The target is a PqqD family protein from unclassified Theionarchaea, possibly a single domain of it: MNVSDTDVFKALTELIVMSEEEDGIYLYNFNTGREYTTNNTGKEILELCGDKTVREIAEIMAERHEGDFDFVLQDVKNFFEMVLEAGFVEKGDTE

The starting nanobody, numbered sequentially along its chain, is: QVQLVESGGGLVQAGGSLRLSCTASGRTFSIKSMAWFRQAPGKERDRVSAIEWVYEFKWYHDSVKGRFTISRDNAKNTVYLQMNSLKPEDTAVYYCAASRNPNPPPPEGYDYWGQGTQVTVSS

The predicted pose of the binder on its target:
Amino acid sequence: MNVSDTDVFKALTELIVMSEEEDGIYLYNFNTGREYTTNNTGKEILELCGDKTVREIAEIMAERHEGDFDFVLQDVKNFFEMVLEAGFVEKGDTE
Amino acid sequence: QVQLVESGGGLVQAGGSLRLSCTASGRTFSIKSMAWFRQAPGKERDRVSAIEWVYEFKWYHDSVKGRFTISRDNAKNTVYLQMNSLKPEDTAVYYCAASRNPNPPPPEGYDYWGQGTQVTVSS
């Protein structure tokens, strides 16, 4: 697993299209041609990334959605594994 | 234990539409993704579309992009495949599959399989 609690991820905004949809967001990477859609929960995570760690995002998401933190943390890690592999985000500096 | 039941297959003329359904029952809490596969005569079983359970990431094989749409109904543990603009090349047995992995390698990463439903597109 390539995602840790302390990782900070940034959207690759110059390489991707992010287009808001009624029930989520569409993602397309110009370099790889990969495309995904995700729901509003995935959109929330993308909006929170950039300056927050995975753990901080999971804390916010668990509170917002009244979820168990450990389950939410694993789900957020799975989210970042998918979008990292697909080329929609990159790891930022971890200082 | 998870059981998957497909429905909605049949015979349709080229240009027509069909909607496949797959309902999951049993220990469905463990499901993290579902997918549709198809297998035409003399071909290997290929993944057509997939949906991740939590964030609903959706994937489509290039041969079906723009024509097929995967969706789910959380209340019914049901995944749908809307197939529009059908071509004779879409003729296959379509299988529903489910995985405890949100991004499983196809086909080996899929833990549960339905019995398949035949889709036949006549020219």
């Amino acid at each position: 697993m390539n995602v840790s609690d302390t990782d900070v991820f940034k959207a690759l905004t110059e390489l991707i299209v992010m287009s808001e949809e009624e029930d989520g967001i569409y993602l397309y990477n110009f370099n790889t041609g990969r495309e995904y859609t995700t729901n509003n929960t995935g959109k929330e995570i993308l909006e929170l990334c950039g300056d927050k760690t995975v753990r901080e995002i999971a804390e916010i998401m668990a509170e917002r959605h009244e979820g168990d933190f450990d389950f939410v943390l694993q789900d957020v890690k799975n989210f970042f594994e998918m979008v990292l592999e697909a080329g929609f985000v990159e790891k930022g500096d971890t200082e | 234990q998870v059981q998957l039941v497909e429905s909605g297959g049949g015979l349709v003329q080229a240009g027509g539409s069909l909607r496949l359904s797959c309902t999951a029952s049993g220990r469905t809490f463990s499901i993290k993704s579902m997918a549709w596969f198809r297998q035409a005569p003399g071909k290997e079983r290929d993944r057509v579309s997939a949906i991740e359970w939590v964030y609903e990431f959706k994937w489509y094989h290039d041969s079906v992009k723009g024509r097929f749409t995967i969706s789910r109904d959380n209340a019914k543990n049901t995944v749908y495949l809307q197939m529009n603009s059908l071509k004779p090349e879409d003729t296959a047995v379509y299988y529903c599959a489910a995985s405890r992995n949100p991004n499983p390698p196809p086909p080996e990463g899929y833990d549960y399989w339905g019995q398949g439903t035949q889709v036949t597109v006549s020219s």

All structures and binding effects here were computed, and only experiments could confirm them.

The first mutant had tyrosine in place of Glu52 and Phe57, phenylalanine in place of Tyr55, and leucine in place of Pro102. Predicted affinity decreased against the starting design, which served as the reference. The mutant could not be placed reliably, leaving the cause open. Originally, binder Glu52 and Phe57 in CDR2 had touched target Met82, and Pro102 in CDR3 had met target Asn78.

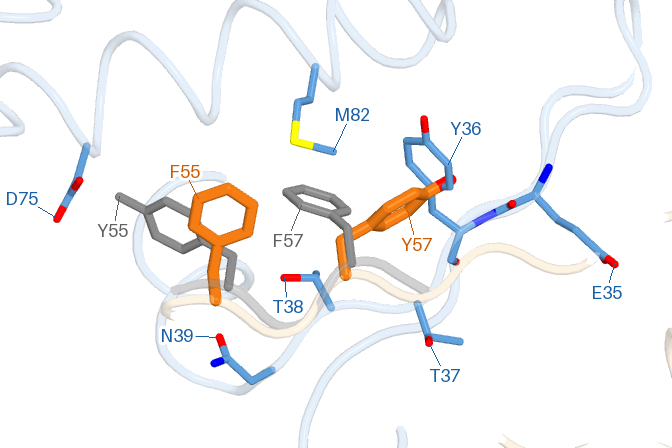
Phenylalanine for Tyr55 and tyrosine for Phe57 are overlaid near target Tyr36, Asp75 and Met82, with old side chains gray, new ones orange and the target blue. The close-ups each come from a single predicted structure, whose polar contacts are dashed; the text follows the consensus of the predictions, so the two can differ.

Aspartate in place of Tyr55, with isoleucine in place of Phe57, was expected to hurt. No dependable complex emerged. Binder Tyr55 had lain against target Thr41, Gly42, Ile45, Asp75 and Phe79, so a short, charged side chain probably suited this partly nonpolar, partly acidic site poorly.

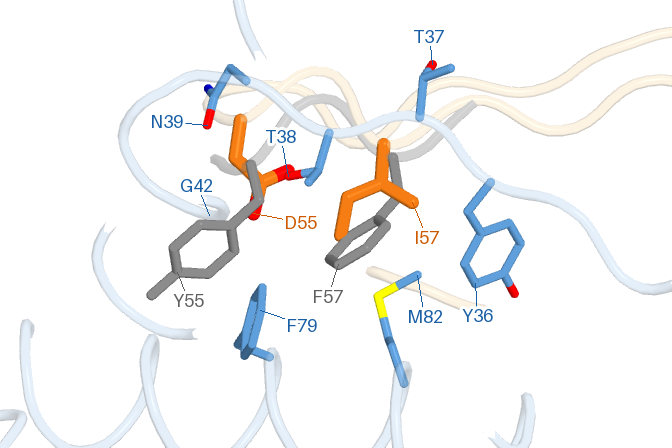
Aspartate for Tyr55 and isoleucine for Phe57 are overlaid near target Gly42, Phe79 and Met82.

Another mutant combined lysine in place of Glu52, phenylalanine in place of Tyr55, isoleucine in place of Phe57 and asparagine in place of Pro102. It was predicted to be deleterious, and its position was uncertain. It reversed a charge beside target Met82 and removed a rigid proline, but neither swap could be singled out.

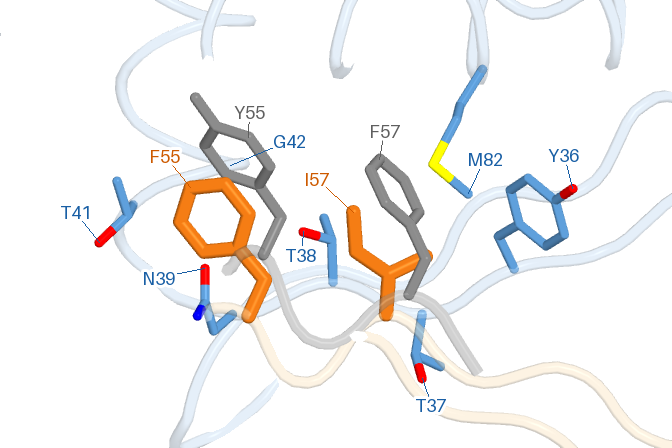
Phenylalanine for Tyr55 and isoleucine for Phe57 are overlaid near target Tyr36, Thr41 and Met82.

With leucine in place of Phe57 and isoleucine in place of Lys58, predicted affinity increased, and this mutant became the reference. Binder Leu57 still met target Tyr36, Thr38, Phe79 and Met82, giving up Val83. Ile58 kept the backbone hydrogen bond with target Thr37, and its branched side chain may have favored an extended strand. The gain came even though binder Tyr55 lost its hydrogen bonds to the backbone of target Asp75 and Val76.

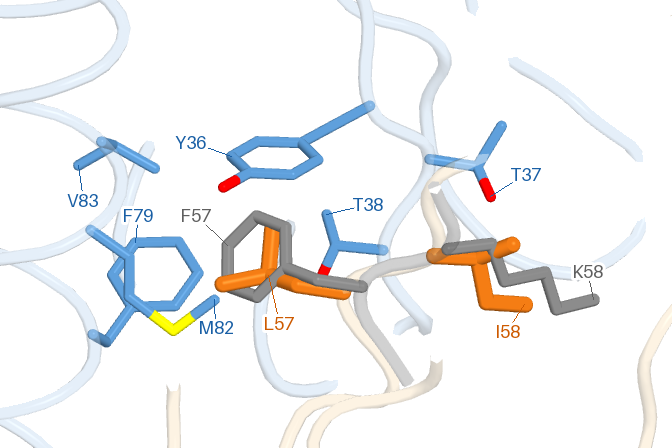
Leucine for Phe57 and isoleucine for Lys58 are shown with target Tyr36, Thr37, Phe79 and Met82.

Aspartate in place of Tyr55, tyrosine in place of Leu57, isoleucine in place of Trp59 and valine in place of Pro102 were together expected to hurt greatly. The binding mode was unresolved. Besides putting a charge at binder position 55, the swaps removed the tryptophan that had rested against target Tyr36.

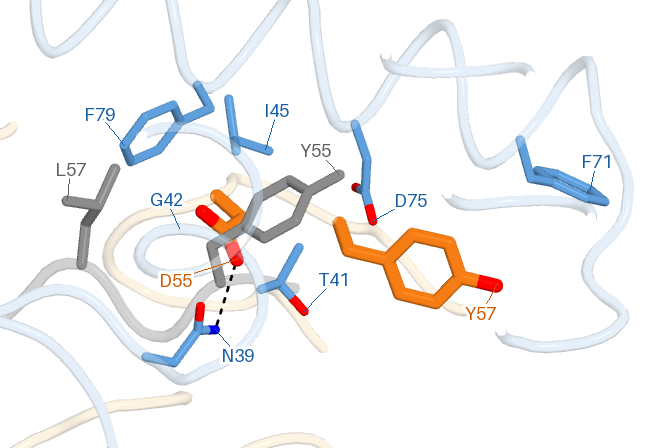
Aspartate for Tyr55 and tyrosine for Leu57 are shown near target Ile45, Asp75 and Phe79.

Threonine in place of Val54 and phenylalanine in place of Pro105 lowered predicted affinity. Binder Thr54 preserved valine's backbone hydrogen bond to target Asn39 and its contact with Asp75, while Phe105 only grazed target Tyr36. Binder Tyr55 gained a backbone hydrogen bond to target Asn39, but losses elsewhere may have outweighed it: binder Lys32 lost a salt bridge with target Asp75, and Leu57 left target Thr38 and Phe79.

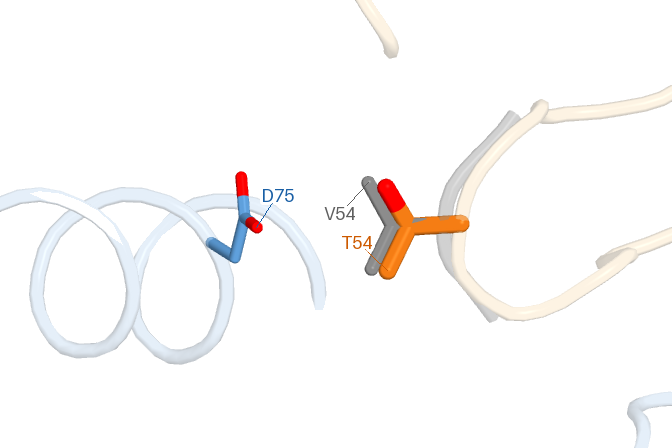
Threonine for Val54 is shown beside target Asp75.

Glutamine in place of Lys32, paired with threonine in place of Ile58, was predicted to be strongly deleterious. The complex could not be modelled with confidence. Neutral glutamine could not reproduce the CDR1 salt bridge to target Asp75, and threonine made the residue paired with target Thr37 more polar. Either might have mattered.

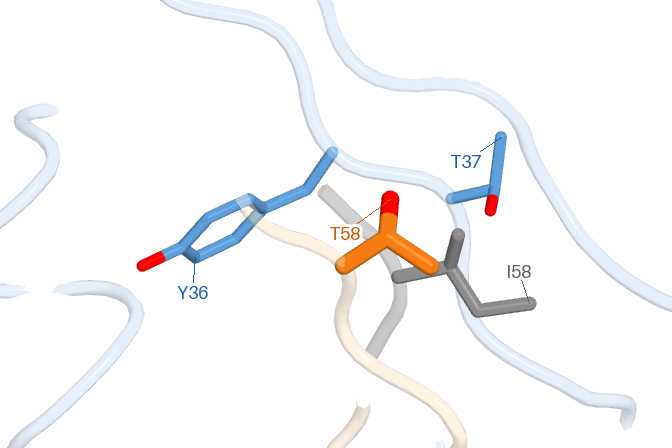
Threonine for Ile58 is shown near target Tyr36 and Thr37.

The next mutant carried alanine in place of Ser33, phenylalanine in place of Tyr55 and Pro105, and valine in place of Leu57. The combination was expected to help and became the reference. Binder Phe55 retained backbone hydrogen bonds to target Thr38 and Asn39 and lay against Thr41, Ile45, Asp75 and Phe79, suggesting that the hydroxyl was dispensable. The smaller Val57 still reached target Tyr36, Phe79 and Met82, while Ala33 made no lasting contact.

In CDR3, Phe105 met target Arg34 and Pro104 settled against target Tyr36 and Met82. This added packing may have offset both the loss of the Lys32 salt bridge and the approach of binder Asp62 to the like-charged target Glu35.

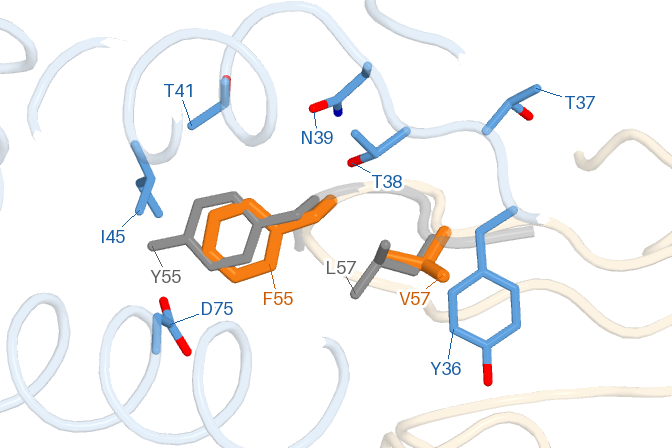
Phenylalanine for Tyr55 and valine for Leu57 are shown with target Tyr36, Asn39, Ile45 and Asp75.

Predicted affinity fell sharply with threonine in place of Val54 and Pro106, arginine in place of Ile58, and glutamate in place of Phe105. Binder Arg58 kept the backbone bond to target Thr37, Thr54 lost touch with target Asp75, and position 106 stayed clear of the target. Glu105 formed a salt bridge with target Arg34 but also neared the negative Glu85. Binder Pro104 left target Tyr36 and Met82, and the new ion pair apparently could not compensate.

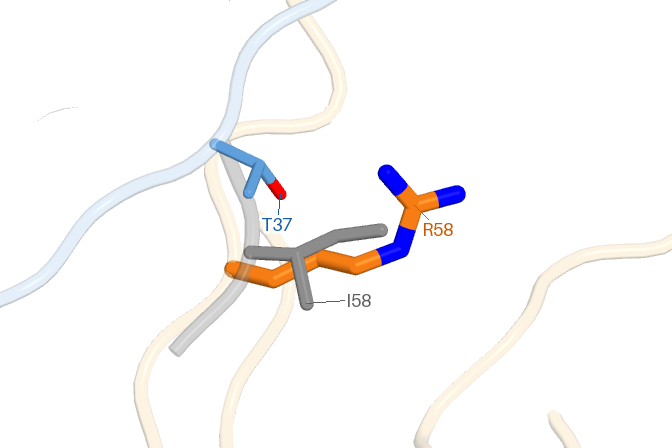
Arginine for Ile58 is shown beside target Thr37.

Leucine in place of Val57, with glutamate in place of Phe105, was expected to hurt. Binder Leu57 regained contact with target Thr38, but Glu105 sat near target Glu85 without a salt bridge, and Pro104 again lost its packing. Since leucine had served in an earlier reference, the glutamate was the likelier cause.

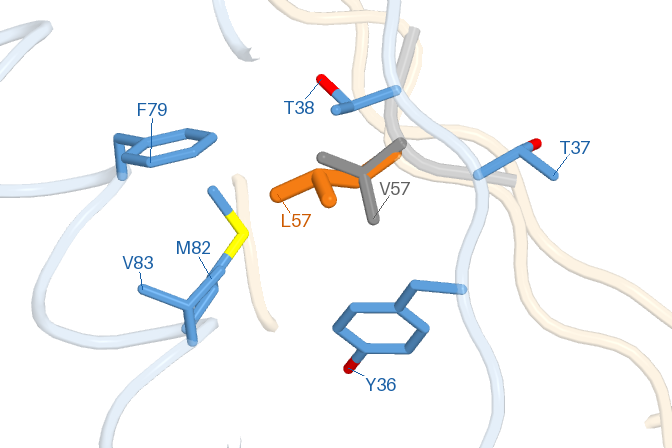
Leucine for Val57 is shown among target Tyr36, Thr38, Phe79 and Met82.

Isoleucine in place of Phe55, threonine in place of Trp59 and tyrosine in place of Pro102 brought a large decrease in predicted affinity. No trustworthy arrangement was found. The shorter, branched side chains may have been unable to cover the target surfaces that the rings had occupied, around Ile45 and Phe79 and at Tyr36.

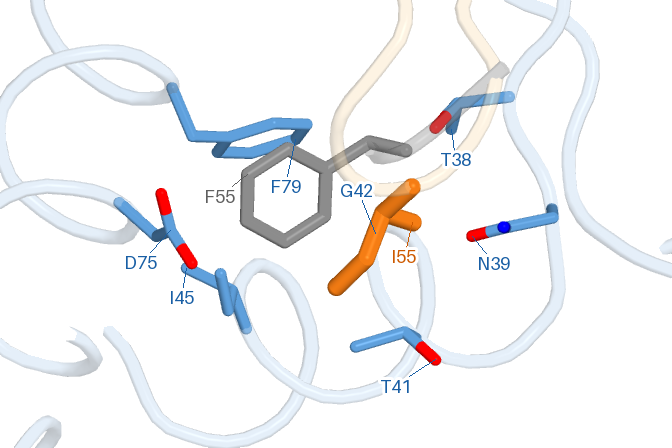
Isoleucine for Phe55 is overlaid near target Thr41, Ile45 and Phe79.

A mutant with leucine in place of Val57, alanine in place of Ile58 and serine in place of Trp59 was predicted to be highly deleterious. Its placement was unreliable. Alanine and serine stripped bulk from the binder segment running along target Tyr36 and Thr37, perhaps weakening both its shape and its packing.

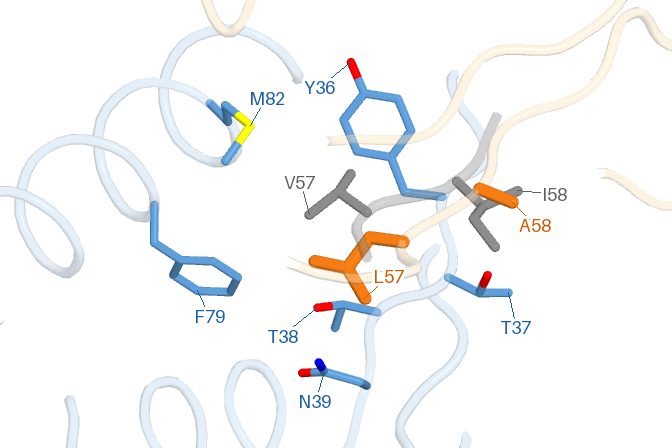
Leucine for Val57 and alanine for Ile58 are overlaid near target Tyr36, Thr37 and Met82.

Leucine in place of Phe55 and Pro104, arginine in place of Pro102 and histidine in place of Asn103 were expected to hurt badly. The nanobody shifted, carrying Leu55 away from target Thr38 and Asn39 to Met61, His65 and Val72. Binder Arg102 and Leu104 made no stable contact, and His103 only brushed target Asn78 and Glu81, without asparagine's hydrogen bond to Glu85. Disturbing both loops apparently loosened the original grip.

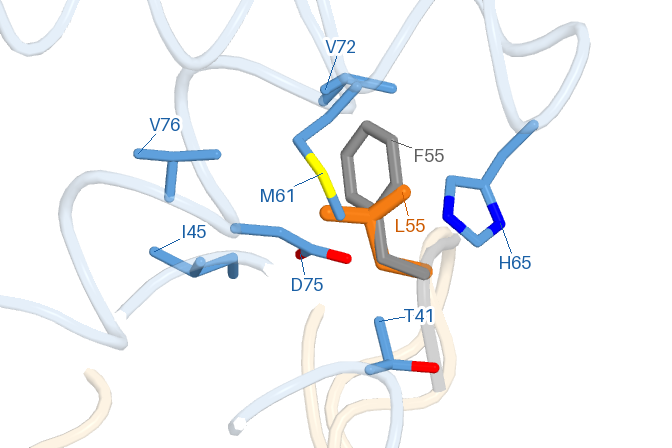
Leucine for Phe55 is shown with the old binder laid onto the new pose, near target Ile45, Met61, His65 and Val72.

With serine in place of Ala33, proline in place of Val54, tyrosine in place of Phe55 and isoleucine in place of Val57, predicted affinity dropped steeply. The pose was indeterminate. Serine and tyrosine restored earlier residues, so suspicion fell on the other swaps. Proline could have distorted the binder backbone where it bonded to target Asn39.

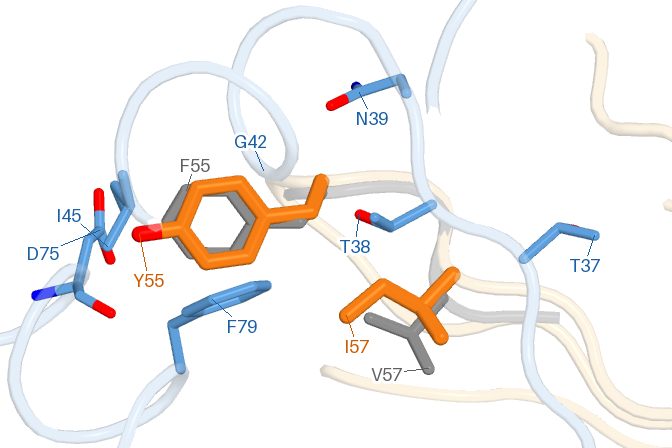
Tyrosine for Phe55 and isoleucine for Val57 are overlaid near target Thr38, Asp75 and Phe79.

Leucine in place of Val54 and Ile58, aspartate in place of Glu56 and serine in place of Pro104 were predicted to be very deleterious. No credible complex resulted. The CDR2 swaps looked conservative but reshaped residues beside target Thr37 and Asn39, while serine removed the ring that had met target Tyr36 and Met82.

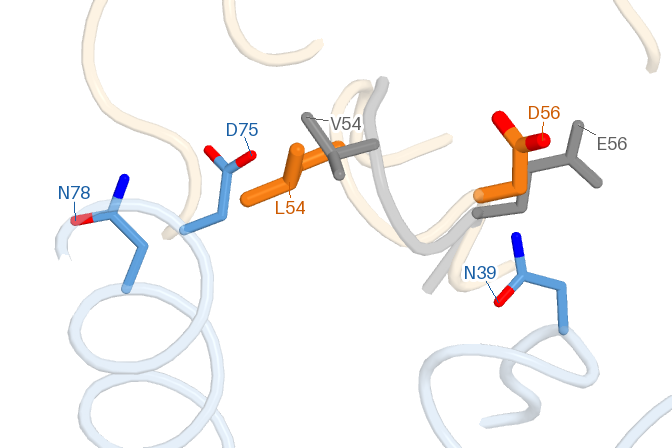
Leucine for Val54 and aspartate for Glu56 are overlaid near target Asn39, Asp75 and Asn78.

Tyrosine in place of Glu56, glutamine in place of Val57 and tryptophan in place of Phe105 were expected to hurt severely. The mutant's orientation remained unsettled. Polar glutamine plausibly suited the hydrophobic patch at target Phe79 and Met82 poorly, though the larger rings could also have interfered.

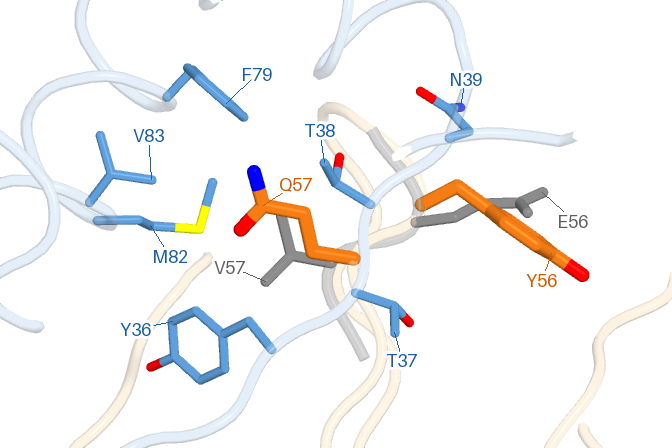
Tyrosine for Glu56 and glutamine for Val57 are overlaid near target Asn39, Phe79 and Met82.

Predicted affinity decreased with serine in place of Phe29 and Ala33, and leucine in place of Trp53 and Phe105. Only Phe105 had steadily touched the target. Leucine there lost target Arg34, and binder Pro104 again left target Tyr36 and Met82. The ring at 105 may have steadied its neighbor, although the other swaps could have altered the loops indirectly.

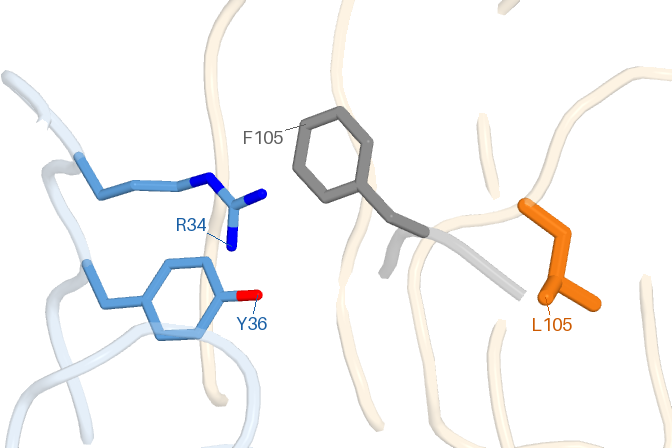
Leucine for Phe105 is shown near target Arg34 and Tyr36.

Threonine in place of Val54, leucine in place of Arg100 and glutamine in place of Asn101 were predicted to be beneficial, giving a new reference. Binder Thr54 kept valine's contacts with target Asn39 and Asp75, and neither CDR3 position held a contact before or after. Binder Phe105 now lay against target Tyr36, while Val57 lost target Phe79. A reshaped CDR3 was possible, but the contacts did not clearly explain the gain.

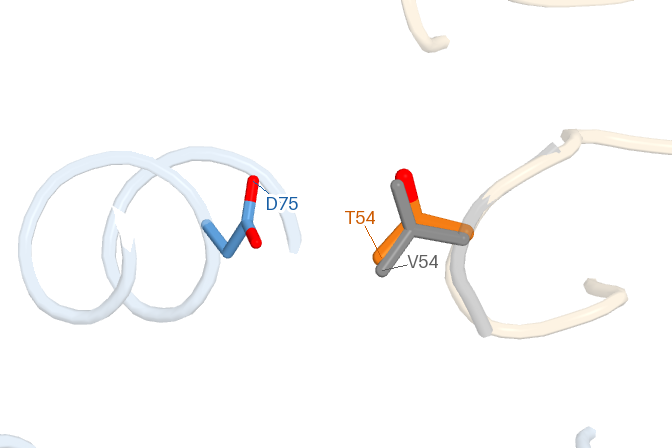
Threonine for Val54 is shown next to target Asp75.

Threonine in place of Pro102, with leucine in place of Phe105, greatly reduced predicted affinity. Binder Thr102 scarcely reached target Asn78, and Leu105 met target Met82 instead of Tyr36. Although binder Val57 recovered target Phe79, Asn103 lost its hydrogen bond to target Glu85 and Pro104 left target Tyr36. The proline and the aromatic ring may together have held CDR3 in position.

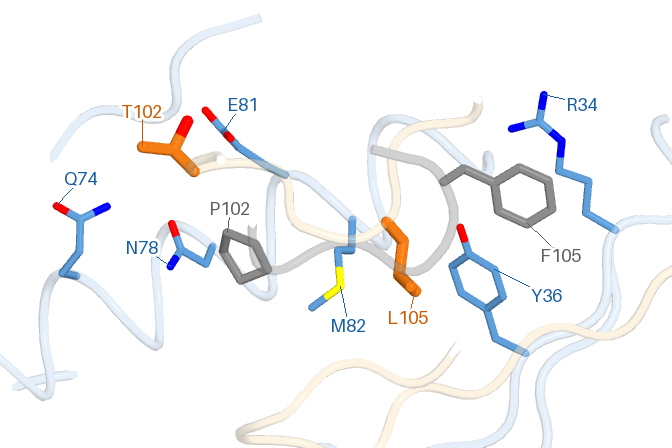
Threonine for Pro102 and leucine for Phe105 are shown near target Tyr36, Asn78 and Met82.

The best design overall carried Ala33, Thr54, Phe55, Val57, Ile58, Leu100, Gln101 and Phe105. Its interface was confidently modelled, and its predicted affinity was far above that of the start.

Its sequence was: QVQLVESGGGLVQAGGSLRLSCTASGRTFSIKAMAWFRQAPGKERDRVSAIEWTFEVIWYHDSVKGRFTISRDNAKNTVYLQMNSLKPEDTAVYYCAASLQPNPFPPEGYDYWGQGTQVTVSS

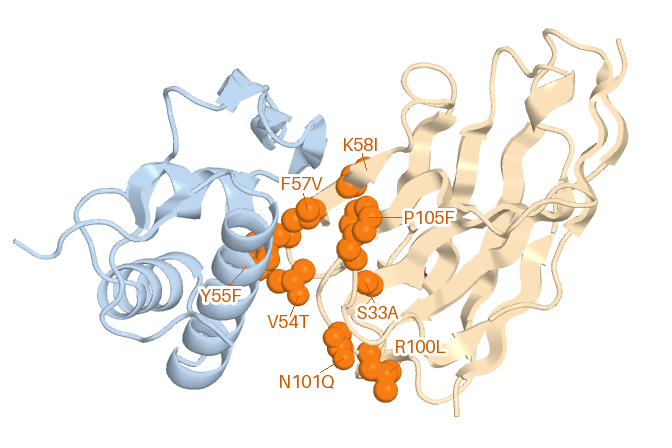
The final complex is shown with the target pale blue, the binder pale orange and side chains differing from the start as orange spheres.

For this target, the predictions favored a CDR2 whose backbone bonded to target Thr37, Thr38 and Asn39 through binder positions 54, 55 and 58. Preferred side chains were valine or threonine at 54, an aromatic ring at 55 against target Ile45 and Phe79, a compact hydrophobic residue such as valine or leucine at 57, isoleucine at 58, and tryptophan at 59 against target Tyr36. Binder Lys65 supplied a salt bridge to target Glu35. In CDR3, the predictions favored Pro102 against target Asn78, Asn103 bonded to target Glu85, and Pro104 and Phe105 gathered around target Tyr36.

They disfavored mutants with nonaromatic residues at 55, polar residues at 57, replacements for Trp59 or Pro102, or glutamate or leucine at 105. Because swaps always came in groups, and phenylalanine at 55 and 105 and threonine at 54 appeared in both gains and losses, these preferences described combinations more securely than individual residues.